Designing a minibinder against a Chondromyces DUF6892 domain-containing protein

The surface that the binder covers on this DUF6892 domain-containing protein from Chondromyces is built from helices and loops. It is rich in acidic side chains, with nonpolar patches and exposed backbone between them.

The target sequence, which may be one domain of the protein: MFKDLNFKLSVISALMEDGHFVEEAEALHDAHAESAEDYKAIQEVMAFYEKLEIPPDLLATITSLVPDGGDLAYMHAVSVWDGEDDLFDITSLDGIEHLINLEVFAPIAMIGEGGIDYTPLLGCKKLKRVDVSFASEGEKNESVKEALEKRGVEIEE

The starting binder, 63 residues long: MKRLRVLAPKSAQEKLGITPDSKTGDIVDFEGKNLVIRFEIIKDDDDNFYLIKIESFRRRLKR

In silico complex, binder last:
């Protein structure tokens, strides 16, 4: 469903804010955090996220996605995490079209260095606002920007 | 019922400046180069510390 596990973690984090999946992630973190290496992913938590099947009805509840270095999924996945290491950098938004009610995509952090392909945003039919720079990926992202503007999507770069 | 929280192991406590004198309700900031993550501390009866994320924001530029 999501090509990039790191993007999936951002989606999981949004659902954690509504109380979903938190008890399982918390239990795994509590069990492994003291023995885990600083700034490294706790593999038991990552395996839980990778195997997690998210019901479409839950994905439909997401109207705003704001990737952030301090997101709960990352906090549970690492014993010590600074929010700025590239460990969880998002490199693909493939699967974002499954957020059928997404209105806002406004990453504060977590977008991979050098930028990413924003074409998947075109699949979000209810999108109202995007806060990203389309300067990366040359003409591809410029075409995405133009298409979003034509639909009336507000763009903040 | 239960607030969303993340156990702070000892190494995280050291990075955040949490000490035995820290108490529930104290605010700590994890300061990266460009991002600040703000937490509220929960101290339990066994002297474990948990973090509740309050917000994240870009580091402000000095005027």
């Amino acid at each position: 469903m999501f090509k990039d596990l790191n993007f999936k973690l951002s989606v999981i984090s949004a659902l954690m804010e509504d109380g979903h999946f938190v008890e399982e992630a918390e239990a795994l973190h509590d069990a492994h955090a003291e023995s885990a290496e600083d700034y490294k992913a706790i593999q038991e938590v990552m395996a839980f996220y990778e195997k997690l099947e998210i019901p479409p009805d839950l994905l439909a509840t997401i109207t705003s996605l704001v990737p952030d270095g301090g997101d709960l999924a990352y906090m549970h996945a690492v014993s010590v995490w600074d929010g700025e290491d590239d460990l969880f950098d998002i490199t693909s938004l493939d699967g974002i079209e499954h957020l059928i009610n997404l209105e806002v995509f406004a990453p504060i952090a977590m977008i991979g260095e050098g930028g990413i392909d924003y074409t998947p945003l075109l699949g979000c039919k209810k999108l109202k606002r995007v806060d990203v720079s389309f300067a990366s990926e040359g003409e591809k992202n410029e075409s995405v920007k133009e298409a979003l503007e034509k639909r009336g999507v507000e763009i903040e770069e | 019922m239960k607030r969303l929280r993340v156990l702070a192991p000892k190494s995280a406590q050291e990075k955040l400046g949490i000490t035995p004198d820290s108490k529930t309700g104290d605010i700590v900031d994890f300061e990266g180069k460009n991002l600040v993550i703000r937490f509220e501390i929960i101290k339990d009866d066994d002297d474990n510390f948990y973090l509740i994320k309050i917000e994240s924001f870009r580091r402000r530029l000095k005027r």

All structures and binding outcomes here are computed, and none is measured.

The binder's opening loop lies along the target's helices, its own helix sits by target Asp38 and Tyr39, and its strands cover the loops around target Gly70 and Glu84. Each candidate is compared with the baseline, the best design so far.

The first candidate combines F30Y and K53Y and is expected to help. On the binder's first strand, Tyr30 keeps phenylalanine's packing against target Trp81 and Asp82 and also reaches Met75 and Val80. On the third strand, Tyr53 gives up lysine's salt bridges to target Asp68 and Asp71, instead packing against Asp68 and hydrogen bonding to it, while staying on Gly70. Broader packing may outweigh the lost charge pairs, though neither substitution can be credited alone. Both enter the baseline.

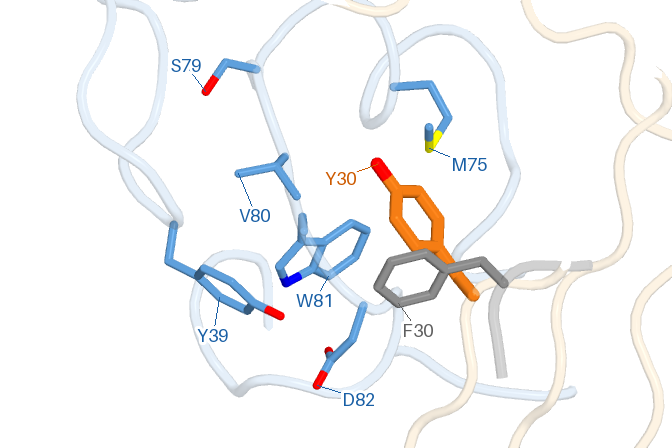
F30Y, with the old side chain gray, the new one orange, and target residues including Met75, Val80, Trp81 and Asp82 blue. Here and below, any dashes link polar atoms that lie close in one sampled model; the text counts only contacts that most of the models share.

A12M, in the binder's helix, is predicted to be very damaging. Methionine touches target Val80 as alanine does, but its neighbours adjust: binder Lys15 leaves Val80, binder Ile37 leaves target Gly69, and binder Tyr30 trades target Met75 for a hydrogen bond to Tyr39. The longer side chain may fit poorly among these particular neighbours.

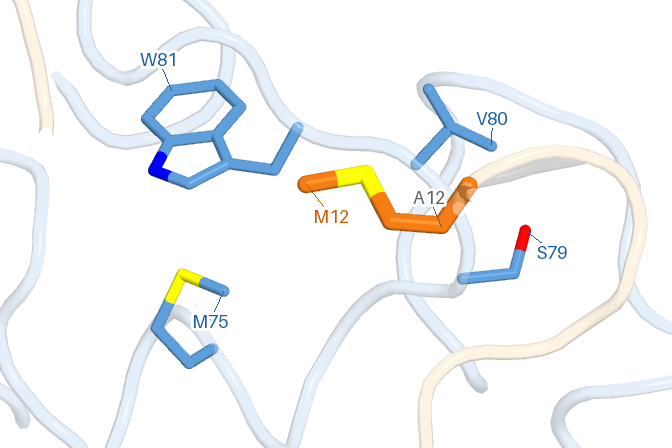
A12M beside target Met75, Ser79, Val80 and Trp81.

Y30M is expected to hurt. Where the tyrosine spreads across target Met75, Val80, Trp81 and Asp82, methionine reaches only Asp82, and binder Ala12 also loses target Val80. In this baseline, a flexible chain seems a poor replacement for the broad ring.

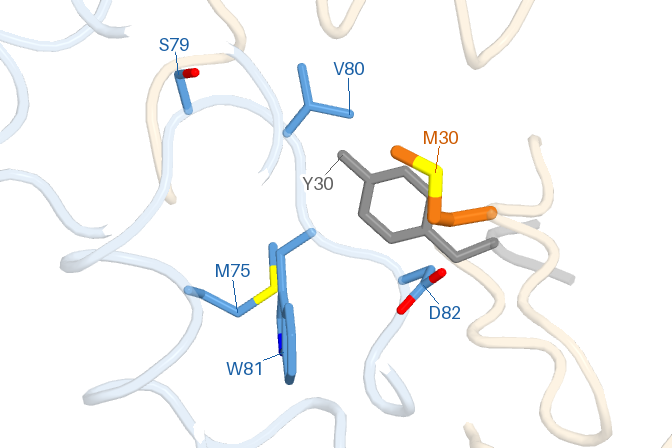
Y30M with target Met75, Val80, Trp81 and Asp82.

Together, K33H and S56T are predicted to be tolerated, with no clear gain. Binder loop residue 33 bonds to target Glu84 through its backbone, which histidine does too. On the third strand, Thr56 retains a hydroxyl for target Asp68 and adds packing against Ile108, while binder Arg58 loses its bond to the Ile108 backbone. These changes may cancel, and the baseline stays.

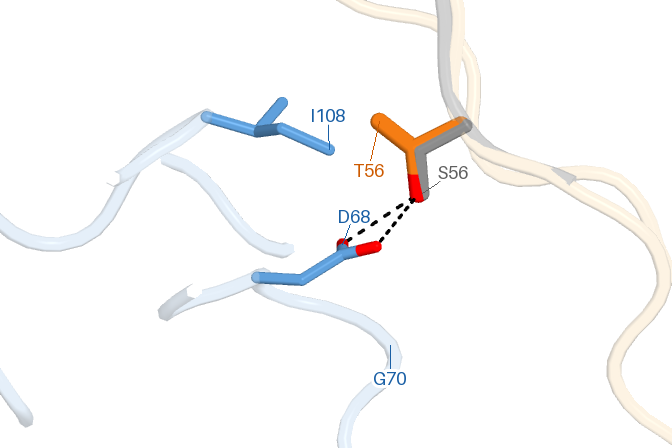
S56T near target Asp68, Gly70 and Ile108.

A12G is expected to hurt badly. Without alanine's methyl group, the binder scarcely reaches target Val80 from this position. Lost packing is a plausible cause, as is glycine's tendency to destabilize a helix.

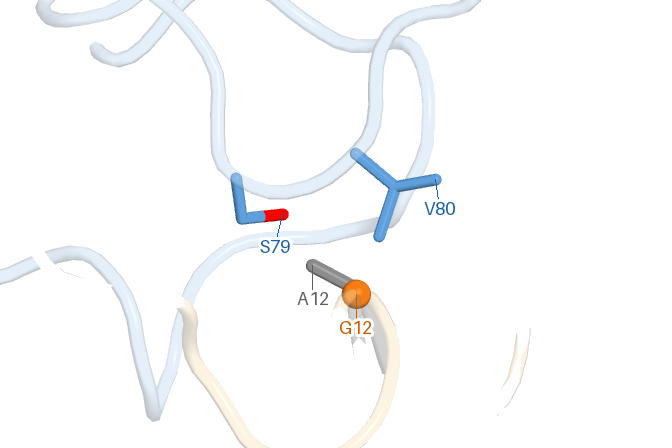
A12G next to target Ser79 and Val80.

Pairing K15I with I37M is predicted to be severely damaging. In the baseline, the binder's helical Lys15 hydrogen bonds to target Tyr39 and rests on Val80, while its second-strand Ile37 lies against target Gly69 and Gly70. An isoleucine side chain cannot make lysine's bond, but the candidate has no reliable placement on the target, so the cause stays uncertain.

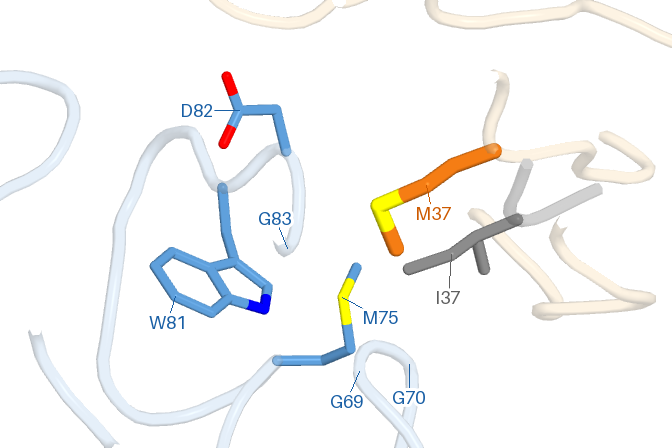
I37M among target Gly69, Gly70, Met75 and Gly83.

Y53H is predicted to be advantageous. Histidine stays against target Gly70 and hydrogen bonds to its backbone, giving up tyrosine's contacts with Asp68. Glycine leaves the main chain accessible, which may suit a compact polar ring. His53 is carried forward.

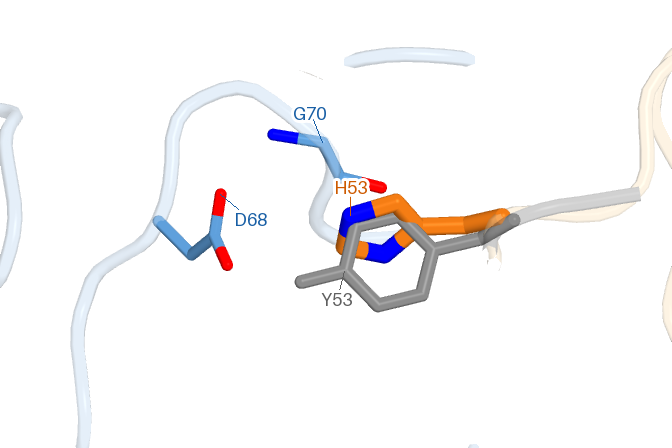
Y53H with target Asp68 and Gly70.

The candidate bearing V6H and Y30F is expected to hurt greatly. In the binder's opening loop, Val6 nestles against target His29, Met75 and His76, and histidine loses the His29 contact. Binder Phe30 keeps target Val80 and Trp81 but exchanges Met75 for Asp82. Poorer packing around this patch may be responsible, through either substitution.

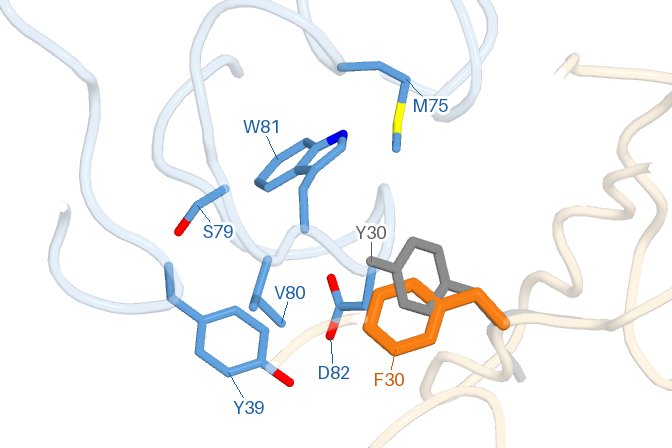
Y30F beside target Met75, Val80, Trp81 and Asp82.

Tried again with binder His53 in place, A12M is still predicted to be highly damaging. Contact with target Val80 persists, but the binder shifts on the target, again suggesting that these surroundings do not readily absorb the extra bulk.

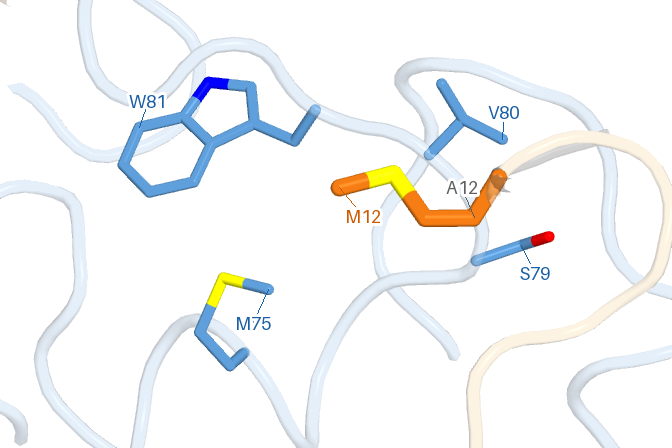
A12M and target Met75, Ser79, Val80 and Trp81.

L7A, S11T and Y30L together are expected to hurt considerably. Binder Leu7 makes a backbone hydrogen bond to target His29 and leans on Asp30, whereas alanine only grazes them. In the binder's helix, Thr11 keeps serine's bond to target Asp38, packs against it and adds a bond to Ser79. Binder Leu30 meets target Asp82 in place of Met75, Val80 and Trp81. The losses appear to outweigh the gains, though their shares are unknown.

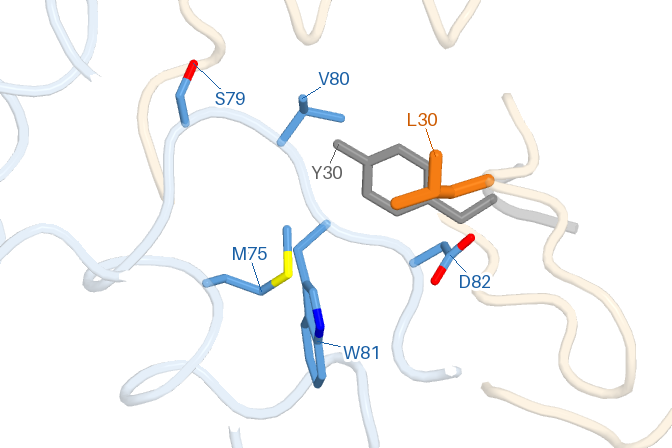
Y30L facing target Met75, Val80, Trp81 and Asp82.

S56Y is predicted to be very damaging. The binder's small serine hydrogen bonds to target Asp68, and with tyrosine no dependable complex emerges. Since threonine is tolerated in an earlier pair, the likely problem is a ring that needs more room and holds its hydroxyl too far out.

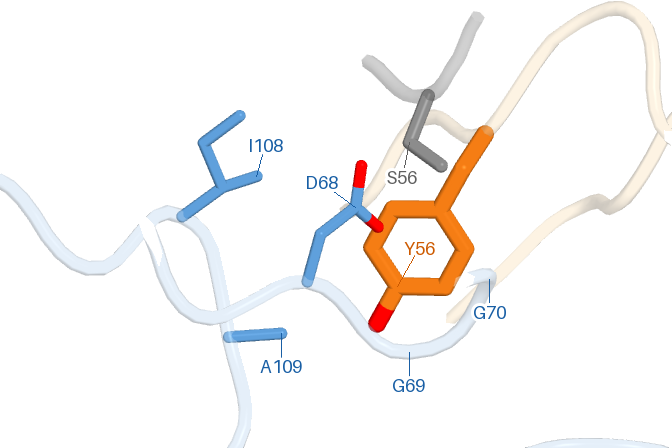
S56Y near target Asp68, Gly69, Ile108 and Ala109.

Combining P9I with I37H is expected to hurt severely. Binder Pro9, just before the helix, fits against target Ala33, Glu34 and Ser79, and binder Ile37 covers target Gly69 and Gly70. The new arrangement is too uncertain to interpret, but losing proline's rigidity or placing a polar ring on the glycines could each contribute.

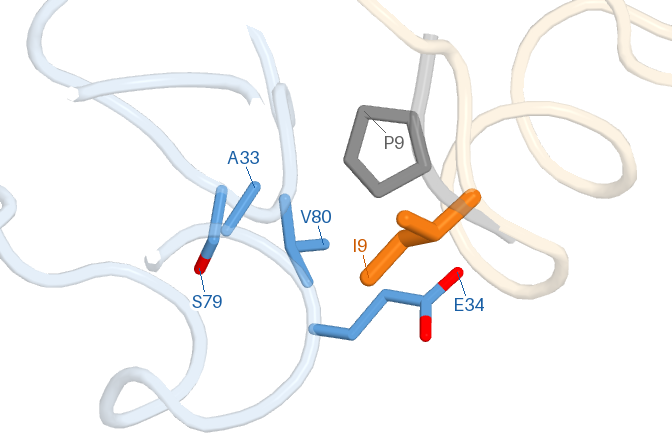
P9I with target Ala33, Glu34, Ser79 and Val80.

K2N with R5S, near the binder's amino terminus, is predicted to be tolerated. Asn2 loses lysine's salt bridge to target Glu26, and binder residue 5 only brushes target Glu26 and His76 either way. These positive charges seem to add little, and the baseline is unchanged.

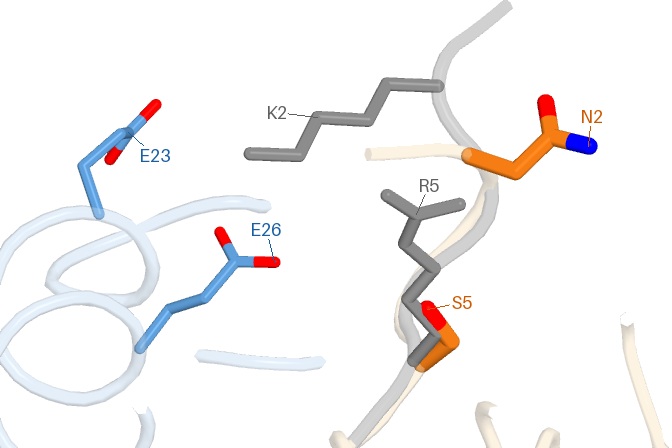
R5S and K2N opposite target Glu23 and Glu26.

K15Q plus I37L is predicted to be strongly damaging. Glutamine shortens and neutralizes the side chain that reaches target Tyr39 and Val80, while leucine moves the branch point of the one lying on target Gly69 and Gly70. Exact reach or shape may matter, but there is no trustworthy bound structure to show how.

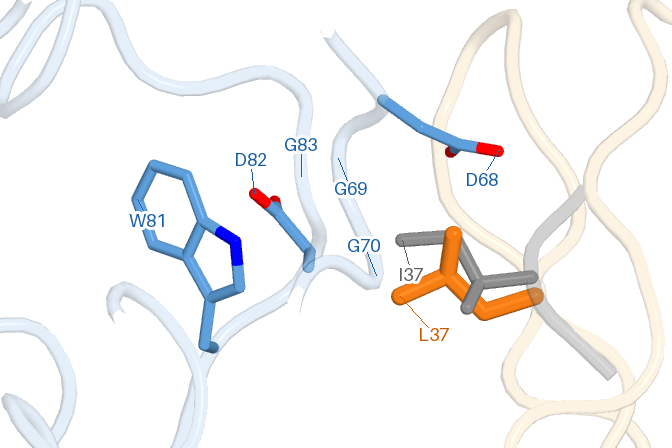
I37L beside target Asp68, Gly69, Gly70 and Gly83.

The combination of N34A, H53D and R63E is expected to hurt badly. In the baseline, binder Asn34 bonds through its backbone to target Glu84, binder His53 engages target Gly70, and the binder's terminal Arg63 hardly meets target Glu157. The candidate cannot be placed with confidence. Repulsion is a reasonable guess, since it brings added negative charge to an acidic target.

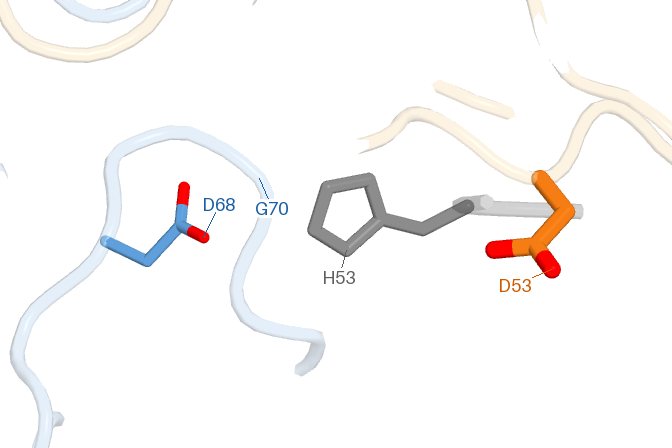
H53D laid onto the earlier design's pose, with target Asp68 and Gly70.

L4W, A12M and Y30L together are expected to help. In the binder's opening loop, Trp4 keeps leucine's packing against target Glu17, Val22 and Leu72, extends to Gly19, and hydrogen bonds to the backbone of Met16 and Glu17. Binder Met12 stays on target Val80, while binder Leu30 exchanges target Met75, Val80 and Trp81 for Asp82. Elsewhere, binder Ser11 trades its bond to target Asp38 for packing on Val80, and binder Lys15 and Leu35 gain target Trp81 and Ile108, respectively.

Tryptophan offers both a broad surface and a hydrogen bond donor, and the smaller Leu30 may leave room for Met12, which fares poorly alongside Tyr30. Neither idea is tested in isolation. All three substitutions join the baseline.

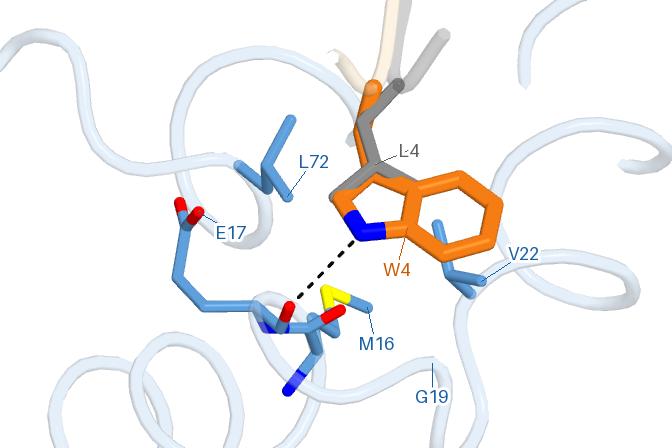
L4W among target Met16, Glu17, Gly19, Val22 and Leu72.

P9H with K15S is predicted to be highly damaging. It removes the proline seated on target Ala33, Glu34 and Ser79, and the lysine that now bonds to target Tyr39 and lies along Val80, Trp81 and Asp82. Serine is probably too short to do the same, although no convincing placement is available to check.

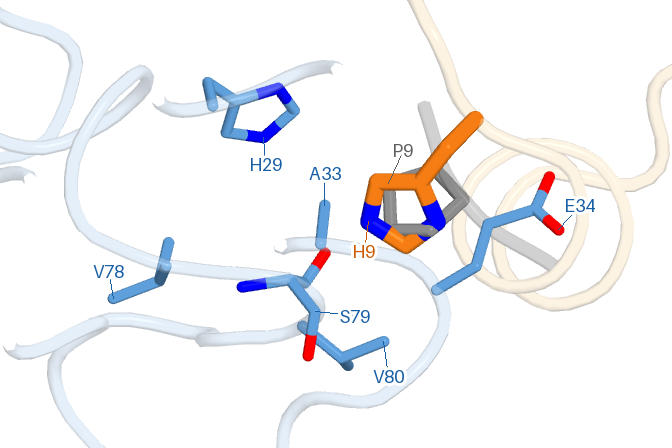
P9H near target Ala33, Glu34, Ser79 and Val80.

On its own, V6L is expected to hurt greatly. Valine fits against target His29, Met75 and His76, whereas leucine leaves the binder's position unresolved. Taken with the earlier histidine candidate, this suggests a site with little room for a larger side chain.

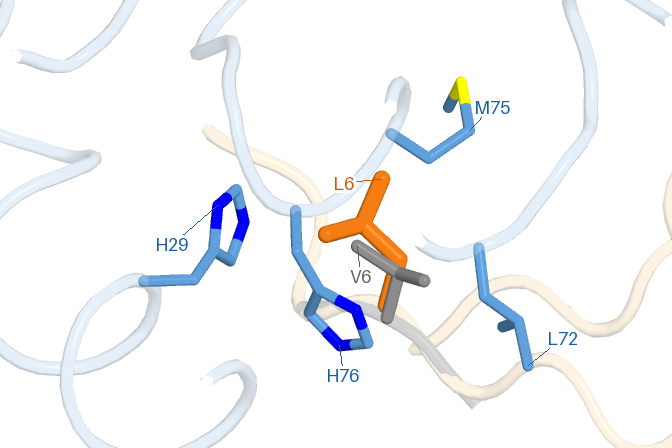
V6L laid onto the earlier design's pose, with target His29, Leu72, Met75 and His76.

The pair G32V and F57L is predicted to be very damaging. Binder Gly32 sits in a loop skimming target Asp82 and Glu84, but Val32 meets target Glu17 as the binder shifts. On the third strand, Leu57 loses phenylalanine's faint contact with target Ile108. Binder Lys15 parts from target Tyr39 and Trp81, and binder Lys33 from target Glu84. The loop may need glycine's flexibility, or Phe57 may support the fold.

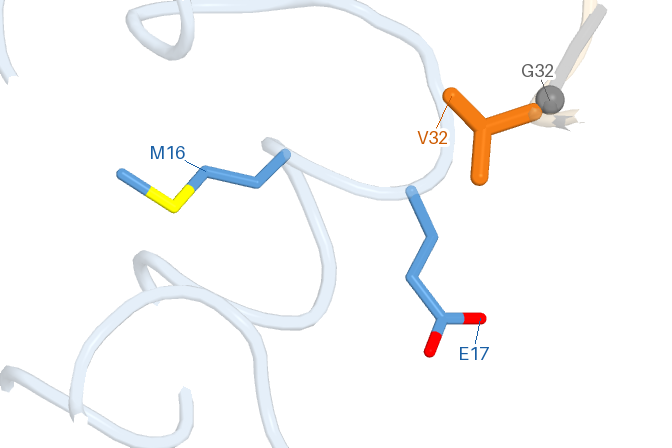
G32V, with the old binder laid onto the new pose, by target Met16 and Glu17.

The best design overall carries L4W, A12M, F30L and K53H relative to the start. Together they are expected to help greatly, and the interface is modelled with confidence.

The final sequence: MKRWRVLAPKSMQEKLGITPDSKTGDIVDLEGKNLVIRFEIIKDDDDNFYLIHIESFRRRLKR

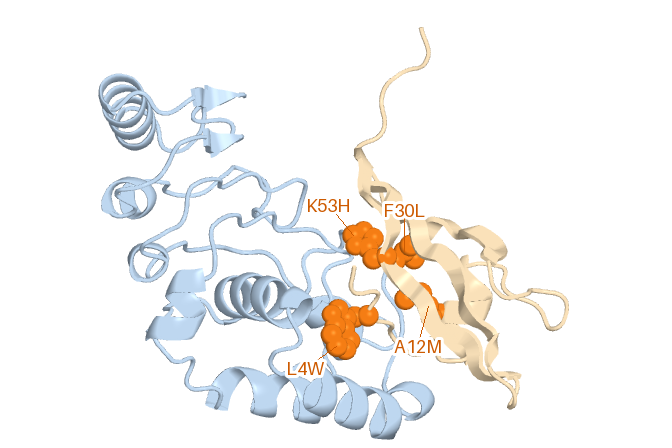
The whole final complex, with the target pale blue, the binder pale orange, and side chains that differ from the start as orange spheres.

Along the target's helices, the predictions favor a binder with a large, hydrogen-bonding ring at position 4, a compact valine at 6 and proline at 9. Around target Val80, they favor the long Lys15 and treating binder positions 12 and 30 together: alanine with tyrosine, or methionine with leucine in the presence of Trp4. Near target Asp68 and Gly70, they favor the binder's branched Ile37, compact His53 and a small hydroxyl side chain at 56. Backbone hydrogen bonds from binder residues 7, 10 and 33 to 35 also hold the modelled interface. The evidence for Trp4, Pro9, Lys15 and Ile37 comes only from combined substitutions.

The predictions disfavor larger side chains at binder position 6, a bulky ring at 56, glycine at 12, and Met12 alongside Tyr30. Less certainly, they also argue against replacing binder Gly32 or adding negative charge opposite this acidic surface.